User: The target is an Hsp20/alpha crystallin family protein from Halobacteria: MQTPHQLRSAADEQEDVTITQREHEGETEVIVDFGPGVEASIDTVGDTAIVVAGDHQLEFEVPEGATEVTTNDGMLIIRG
The starting design is an antibody Fv: VH: QVQLVQSGAEVKKPGSSVKVSCKASGGSLSSSALSWVRQAPGQGLEYLGWISYQAGTARYNEKFKGRVTITADKSTSTAYMELSSLRSEDTAVYYCAREDDGGSLYDIKEYWGQGTMVTVSS VL: DVVMTQSPLSLPVTLGQPASISCRSSQSSLHSNSNRSMYWFQQRPGQSPRRLIYKGSNRDSGVPDRFSGSGSGTDFTLKISRVEAEDVGVYYCMQDLNSPWTFGQGTKLEIK

Co-folded model of the target and the binder:
């Protein structure tokens, strides 16, 4: 499972956006942290996802192999 | 259980506008977009567009992008589709549809409203 | 727009026998997800449409396993392994590869 380039670009361009990728028992987890004091929300349609967190609004393609796209507080979590 | 309930049938004159509502109950609108589809009598299905409640952003079939407006009121769990400059060929049943709420990308179901008949006649 | 062409347009079937509906797109799907853009819908007489298959071969929750979707490239198929009386209706394929999302013209399934 590959981190969507739109999310990588946002992290590269914004100091308050960080991406962590970790592996556990054959599952990849990509966590995008949008910084303190924000709540992340997400909508999906087809293969497209739209995340909103504070001033950030990002549209990305759900990665091939992903099984879950969720939010928790200021974080976007993609698992697969 | 998600349930989508649409506003009642309408009869309109050419050149006027119609606004159809779609109210969701039994679920959340927070994780899935809502789509609008129409079906002319005896014909197939045609997408009009969809709306993301989180972004407040709608996407439209270019065929209708001058005449269709899709909006939502998250506080009442209601989406709206307005079609302007009505013509006789806009006579159709208009449906709303959305998927289950949640973060899972598998084991999902799509729900449809009961449909709203819009008749355009002089 | 991507054109979705269904065949046959009318499909009389004997109860308990298999049925197969073909759908051809005017453009190829992306090669890494060759049938992932394909969807199938059923509309029983007098009812709203109902999704059967999403993203190529996944059944919506509650759809019987006698329905299956398959295909690649430009050619896609919905199969019903054993037709039951409740399967009467019109079946539509749909693609979400390109905007606008487009449906096939429909296949009317009848019991003969």
């Amino acid at each position: 499972m590959q981190t969507p380039h739109q999310l990588r670009s946002a992290a590269d361009e914004q100091e308050d956006v960080t991406i962590t990728q970790r592996e556990h028992e054959g599952e990849t987890e990509v966590i995008v942290d949008f910084g303190p004091g924000v709540e992340a929300s997400i909508d999906t349609v087809g293969d497209t996802a739209i995340v909103v967190a504070g001033d950030h609004q990002l549209e990305f393609e759900v990665p091939e192999g992903a099984t879950e796209v969720t939010t928790n507080d200021g974080m976007l979590i993609i698992r697969g | 259980q998600v349930q989508l309930v649409q506003s009642g049938a309408e009869v309109k004159k050419p050149g006027s506008s119609v606004k159809v509502s779609c109210k969701a109950s039994g679920g959340s609108l927070s994780s899935s977009a809502l789509s609008w589809v129409r079906q002319a009598p005896g014909q197939g299905l045609e997408y009009l567009g969809w709306i993301s409640y989180q972004a407040g952003t709608a996407r439209y079939n270019e065929k209708f992008k001058g005449r269709v407006t899709i909006t939502a009121d998250k506080s009442t769990s209601t989406a709206y589709m307005e079609l302007s400059s009505l013509r006789s060929e806009d006579t159709a049943v208009y449906y709303c549809a959305r998927e289950d709420d949640g973060g899972s990308l598998y084991d999902i179901k799509e729900y449809w409203g009961q449909g709203t008949m819009v008749t355009v006649s002089s | 727009d991507v054109v979705m062409t269904q065949s046959p347009l009318s499909l009389p079937v004997t109860l308990g026998q298999p049925a197969s509906i073909s759908c051809r797109s005017s453009q190829s799907s992306l090669h890494s997800n060759s049938n992932r853009s394909m969807y199938w819908f059923q509309q029983r007489p007098g009812q709203s449409p109902r999704r059967l298959i999403y993203k190529g071969s996944n059944r919506d929750s509650g759809v019987p396993d006698r329905f299956s979707g398959s295909g690649s490239g430009t050619d896609f198929t919905l199969k019903i392994s054993r037709v039951e009386a409740e399967d009467v209706g019109v079946y539509y394929c749909m693609q979400d590869l390109n905007s606008p999302w487009t449906f096939g013209q429909g296949t009317k399934l009848e019991i003969k």
How does it sit on the target?

Advisor: It has no reliably predicted position. All structures and binding verdicts here come from computed interfaces, not measurements. Numbering is sequential along each chain, with binder residues marked VH or VL.

User: The first design makes VH Q54V and VH S104R, so there are no dependable old contacts to compare. Is it predicted to attach better than the start?

Advisor: Yes, it is predicted to attach better and becomes the baseline, the design that further mutations build on. In CDR-H2, VH V54 packs against target S41, I42, D43 and V52, and its backbone hydrogen-bonds to D43. In CDR-H3, VH R104 only grazes target T67 and E68. Compact, nonpolar valine plausibly suits its strand surface, but the two effects cannot be separated.

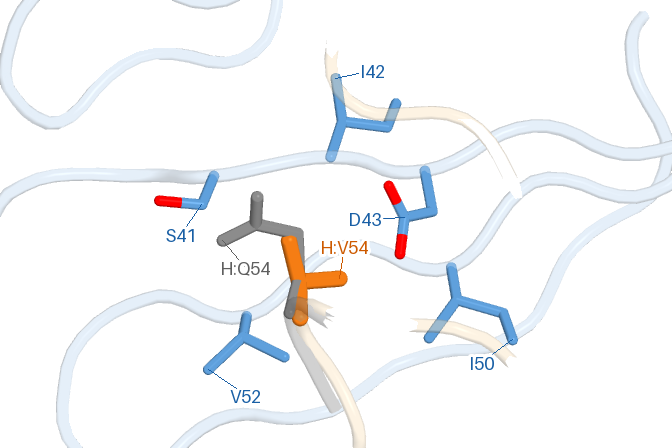
VH Q54V beside target S41, I42, D43 and V52, with the old side chain gray, the new one orange and target residues blue. These views use one predicted model apiece and draw its polar contacts as dashes; the discussion ignores those that don't recur across predictions.

User: VH D101 in CDR-H3 brushes target T44. Is VH D101T a stronger predicted binder than the baseline?

Advisor: Yes, stronger in the predictions, and it is kept. VH T101 has no lasting target contact, so contacts don't explain the gain. Shedding a negative charge near an acidic target may help.

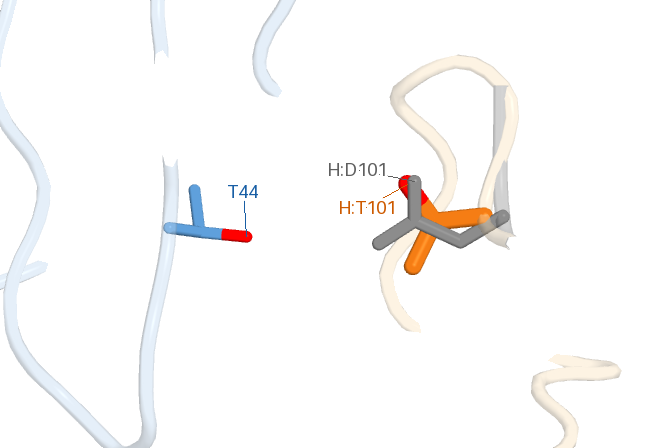
VH D101T near target T44.

User: VL H31 in CDR-L1 rests against target E64. Is VL H31R an improvement?

Advisor: No, predicted binding is on par, and the baseline stays. VL R31 forms salt bridges with target D47 and E61, but exposed charge pairs may only repay the cost of displacing water.

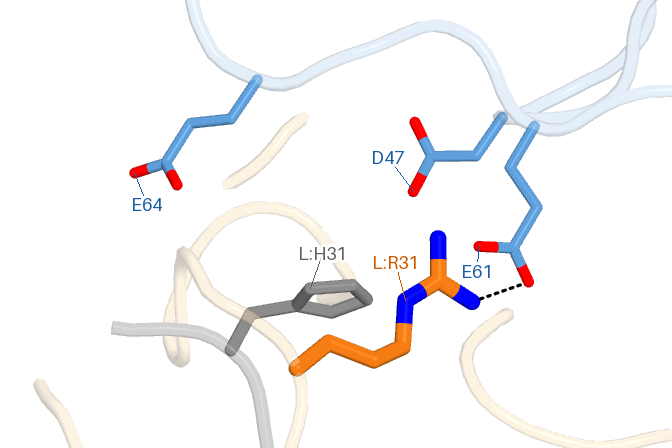
VL H31R with target D47, E61 and E64.

User: Next come VH L105I and VL H31R, S99G and W101F. VH L105 lies against target A66 through V69, and VL H31 against target E64. In CDR-L3, VL S99 has no stable partner, while VL W101 covers target V45 and G46. Does this design attach better?

Advisor: Yes, it is modelled to attach better, and all four mutations carry forward. VH I105 trades target A66 for V62 and keeps the backbone hydrogen bond with target T67. VL R31 skims target E61 and E64, VL G99 makes no lasting contact, and VL F101 sits against target V45. The hydrophobic fit may be better, though this design isolates no single mutation.

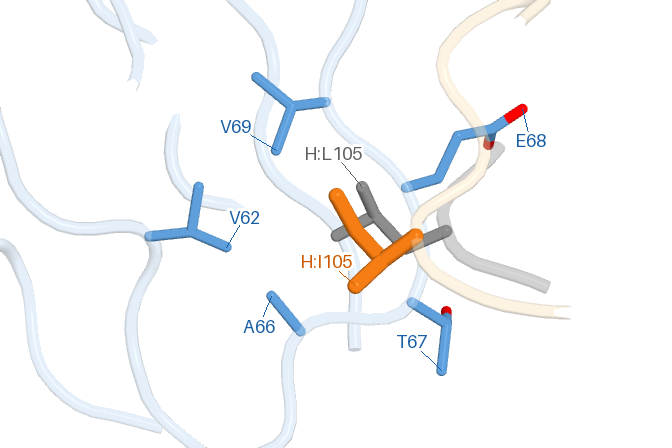
VH L105I with target V62, A66, T67, E68 and V69.

User: VL F101 now touches target V45. Does reverting it alone, VL F101W, give a stronger binder?

Advisor: No, a weaker one by prediction, so phenylalanine stays. VL W101 still meets target V45, and VH I105 gains target A66. The smaller ring probably fits this spot more easily, though the contacts don't show why.

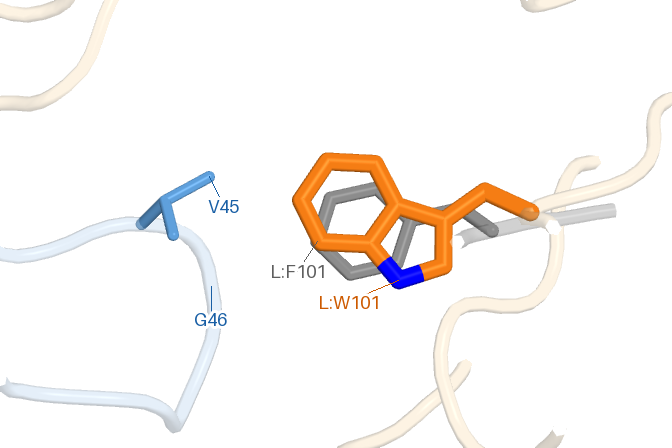
VL F101W beside target V45 and G46.

User: Consider VH S32D, S52D and G103L with VL F101L. The VH S32 backbone and VH S52 hydrogen-bond to target D43, VH G103 pairs backbones with target V69, and VL F101 contacts target V45. Is this an improvement?

Advisor: No, it is a large predicted step backward and is dropped. The binder no longer settles into a reliable pose. Two new aspartates near target D43 would likely repel it, and leucine may crowd the glycine site, but blame cannot be assigned individually.

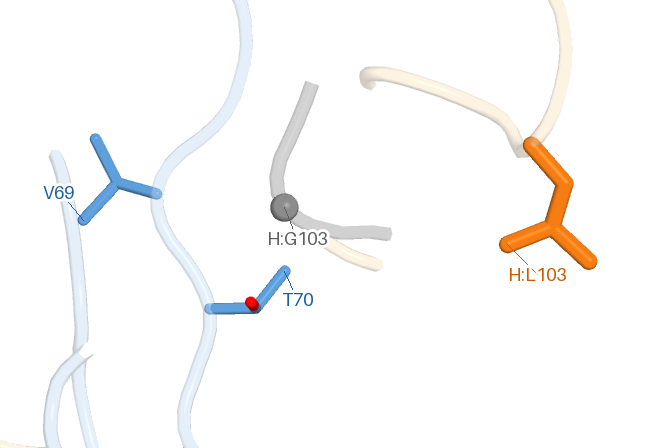
VH G103L near target V69 and T70, with the variant laid onto the earlier design's pose.

User: VH R104 only brushes target T67. After VH R104N, does the binder attach better?

Advisor: No, it is expected to attach less well, so arginine stays. VH N104 grazes target T67 and E68. Contacts appear elsewhere with target D43, D47 and E64, but VH S31 loses its hydrogen bonds to target T44, and VH I105 leaves target V62. Arginine may help through longer-range attraction or by shaping the loop.

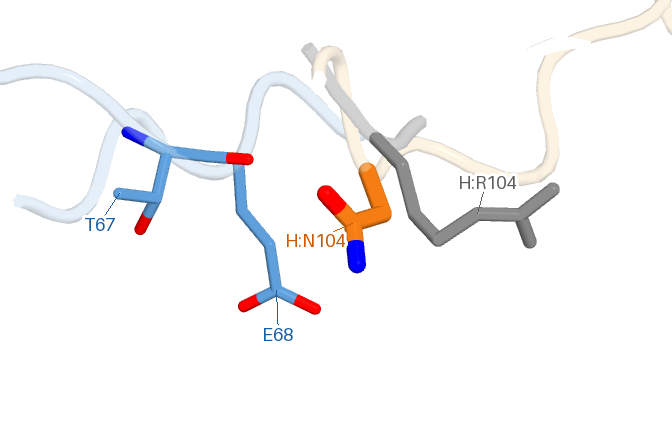
VH R104N near target T67 and E68.

User: Now take VH T57S, R59K, R104G and I105L. In that order, the old residues graze target Q57, form a salt bridge with target E59, brush target T67, and nestle against target V62 and T67 through V69. Is this a stronger binder?

Advisor: No, it is predicted to be far weaker, and the baseline holds. The pose shifts: VH S57 hydrogen-bonds to target E59 and VH K59 to target T48, while VH G104 has no stable contact and VH L105 just reaches target T71. Despite new packing on target I50, VH S31 and A33 lose their backbone bonds with target T44. Leucine at VH 105 sits well in earlier designs, so the combination is the likelier cause.

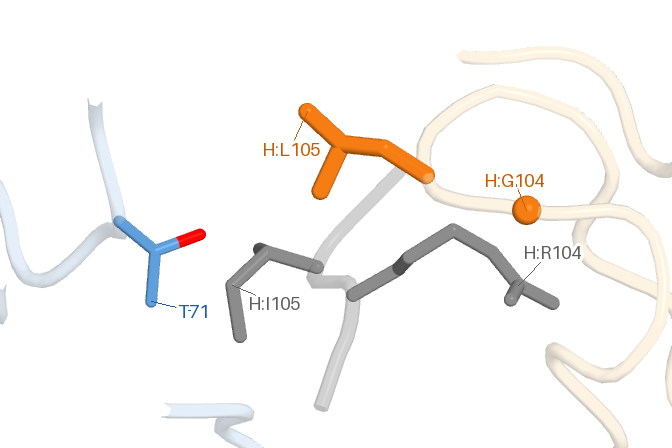
VH I105L and R104G near target T71, with the old binder laid onto the new pose.

User: VH S30 in CDR-H1 has no regular contact, and VH G103 pairs backbones with target V69. Is VH S30L with VH G103N an improvement?

Advisor: No, computed binding takes a large step backward, and neither is kept. VH L30 finds no partner. VH N103 retains the backbone bond, packs against target E68 and T70, and hydrogen-bonds to T70. However, VH S31 loses its bonds to target T44, and VH I105 loses target V62. A side chain at VH 103 may disturb the wider fit, although VH L30 could contribute.

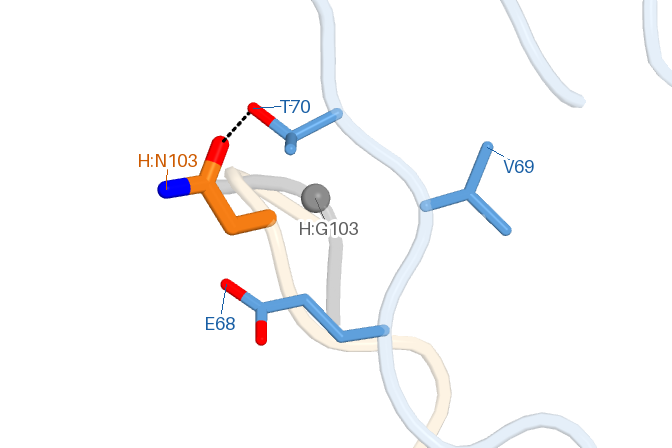
VH G103N with target E68, V69 and T70.

User: VH T57 in CDR-H2 lightly touches target Q57. Does the binder attach better after VH T57Q?

Advisor: No, it is predicted to attach about as before, so threonine stays. VH Q57 hydrogen-bonds to target Q57, and VL R31 gains packing on target E61. A bond between two flexible side chains may bring little net benefit.

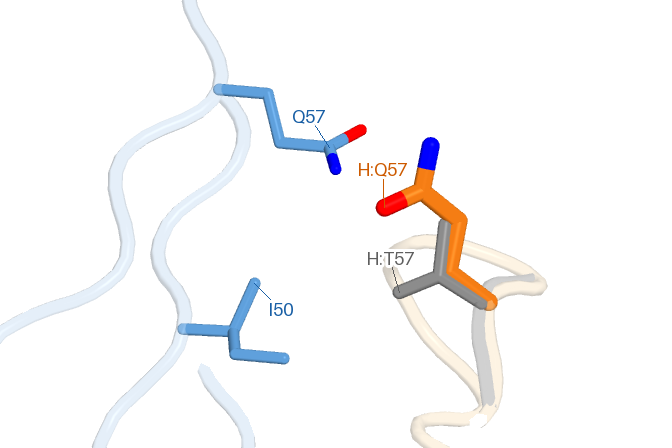
VH T57Q near target I50 and Q57.

User: VH S31 in CDR-H1 holds target T44 through backbone hydrogen bonds. Is VH S31N a stronger binder?

Advisor: Yes, stronger as modelled, and it becomes the baseline. VH N31 keeps those bonds and adds one to the backbone of target I42, while VL R31 gains packing on target D47. The added bond plausibly extends the hold along this strand.

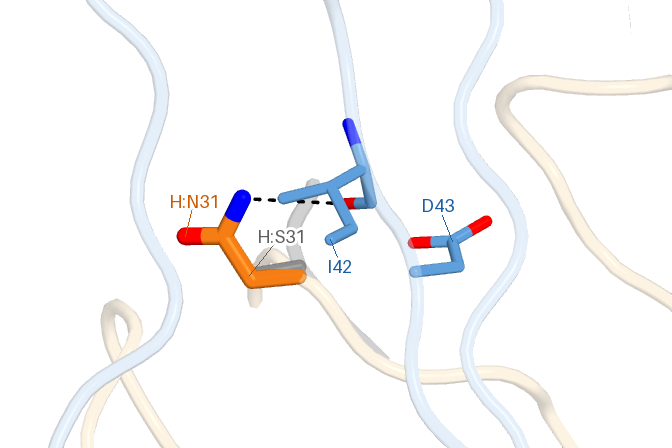
VH S31N beside target I42 and D43.

User: VH N31S reverts the residue bonding to target I42 and T44, and VL P100S changes a CDR-L3 residue without lasting contacts. Is the pair an improvement?

Advisor: Yes, a predicted improvement, and both carry forward. VH S31 keeps only the bonds to target T44, and VL S100 has no stable contact. VL R31 gains a salt bridge with target E64 and a hydrogen bond to the target V62 backbone, while VL S32 loses its bond to target E64. Only VL P100S separates this design from the baseline before VH S31N, so it earns the credit, perhaps by letting the VL loops settle differently.

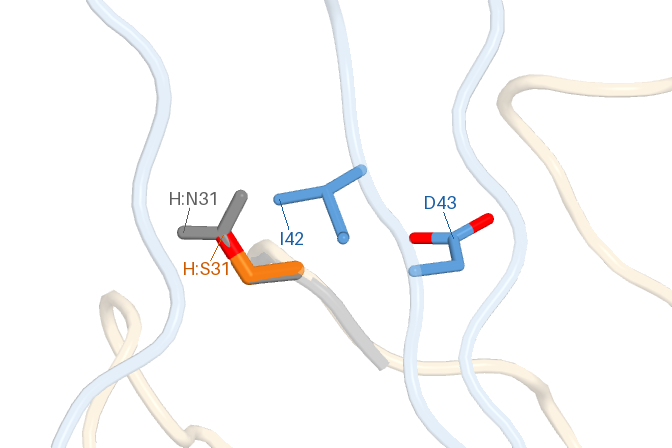
VH N31S beside target I42 and D43.

User: Next are VH S32G, R59K and Y106D with VL R31K. The old VH residues contact target D43, E59 and T67 respectively, and VL R31 forms salt bridges with target D47, E61 and E64. Does this design attach better?

Advisor: No, it is computed to attach less well and is set aside. VH G32 keeps its backbone bond, but VH K59 loses its salt bridge, VH D106 merely skims target T67, and VL K31 bridges only to target E61. VH S31 also loses its bonds to target T44. New packing elsewhere apparently cannot offset these combined losses and the added negative charge.

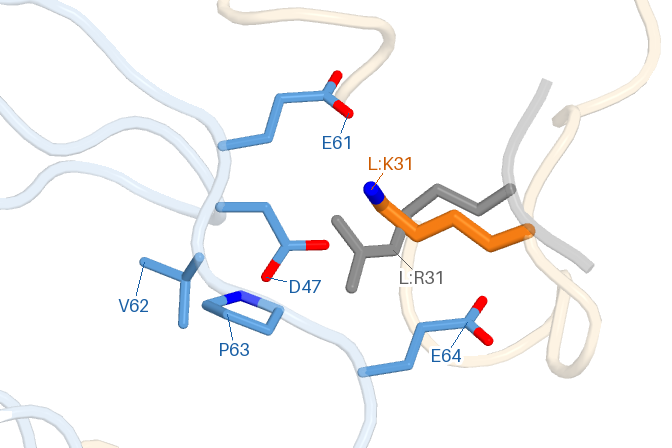
VL R31K with target D47, E61, V62 and E64.

User: VH S31 bonds to target T44, and VH R59 pairs with target E59. Is VH S31K with VH R59N a stronger binder?

Advisor: No, predicted strength is equivalent, and the baseline stays. VH K31 keeps the backbone bonds and leans on target I42, while VH N59 has no steady partner. A gain may cancel a loss, or both may matter little.

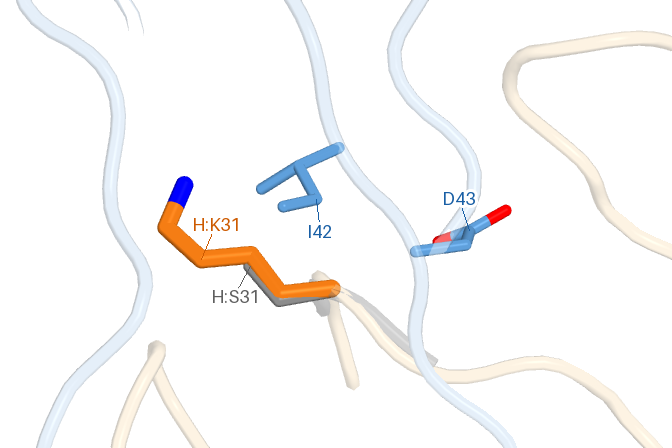
VH S31K beside target I42 and D43.

User: VH T101 now grazes target T44, and VL R31 engages target D47, E61, V62 and E64. Is VH T101N with VL R31W an improvement?

Advisor: No, it is modelled as on par, so neither is adopted. VH N101 hydrogen-bonds to target T44, and VL W31 lies against target E61 and E64. VH V54 gains target I50, and VH I105 gains target A66. These contacts may compensate for the lost salt bridges.

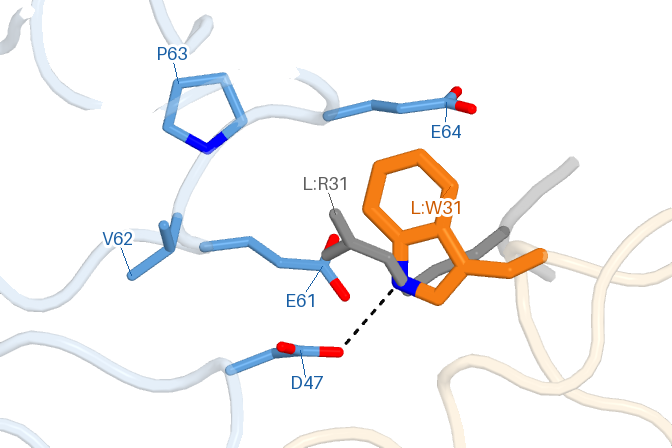
VL R31W with target D47, E61, V62 and E64.

User: VH T57 brushes target Q57. VL K55 in CDR-L2 bonds to the target G46 backbone and forms a salt bridge with target D47. After VH T57H and VL K55E, does the binder attach better?

Advisor: No, it is predicted to attach far less well, and the baseline stands. VH H57 skims target Q57 and E59, and VL S32 gains bonds to target E64, but VL E55 puts a negative charge beside target D47. That repulsion is the likeliest cause, though it is not tested alone.

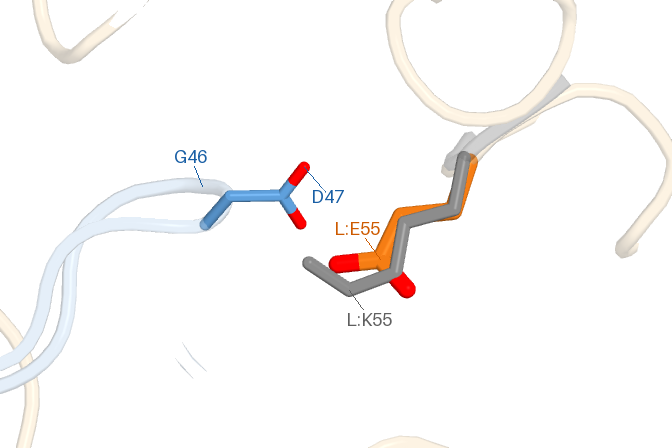
VL K55E near target G46 and D47.

User: Which design is best overall, and what does this target want from a binder?

Advisor: The best carries VH Q54V, D101T, S104R and L105I with VL H31R, S99G, P100S and W101F. It has a confidently modelled interface and is predicted to bind far better than the start.

Its sequence is: VH: QVQLVQSGAEVKKPGSSVKVSCKASGGSLSSSALSWVRQAPGQGLEYLGWISYVAGTARYNEKFKGRVTITADKSTSTAYMELSSLRSEDTAVYYCAREDTGGRIYDIKEYWGQGTMVTVSS VL: DVVMTQSPLSLPVTLGQPASISCRSSQSSLRSNSNRSMYWFQQRPGQSPRRLIYKGSNRDSGVPDRFSGSGSGTDFTLKISRVEAEDVGVYYCMQDLNGSFTFGQGTKLEIK

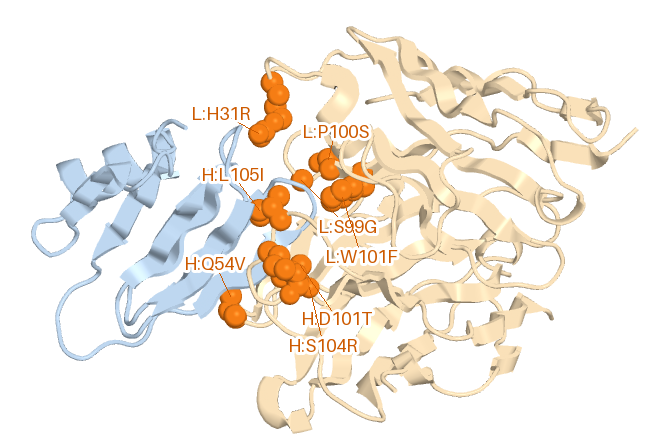
The whole final complex, with the target pale blue, the binder pale orange and side chains that differ from the start as orange spheres.

The predictions favor backbone pairing with two target strands: VH S31 and A33 with target T44, and VH G103 and I105 with target V69 and T67. Around these they favor well-fitted nonpolar side chains: VH V54 at target I42 and V52, VH I105 at target V62 and V69, and VH W50 and VL F101 at target V45, with phenylalanine preferred to tryptophan at VL 101.

They also favor positive residues facing the acidic loops, with VL R31, R36 and K55 around target D47, although tryptophan at VL 31 is tolerated in one combination. Residues with little direct contact count too, as VH T101, VH R104 and VL S100 show.

They disfavor designs that add acidic residues near target D43 or D47 or replace VH G103, though that evidence comes from combined mutations. Extra contacts alone promise little: every design here that loses the VH S31 bonds to target T44 is predicted to bind worse, whatever it gains elsewhere.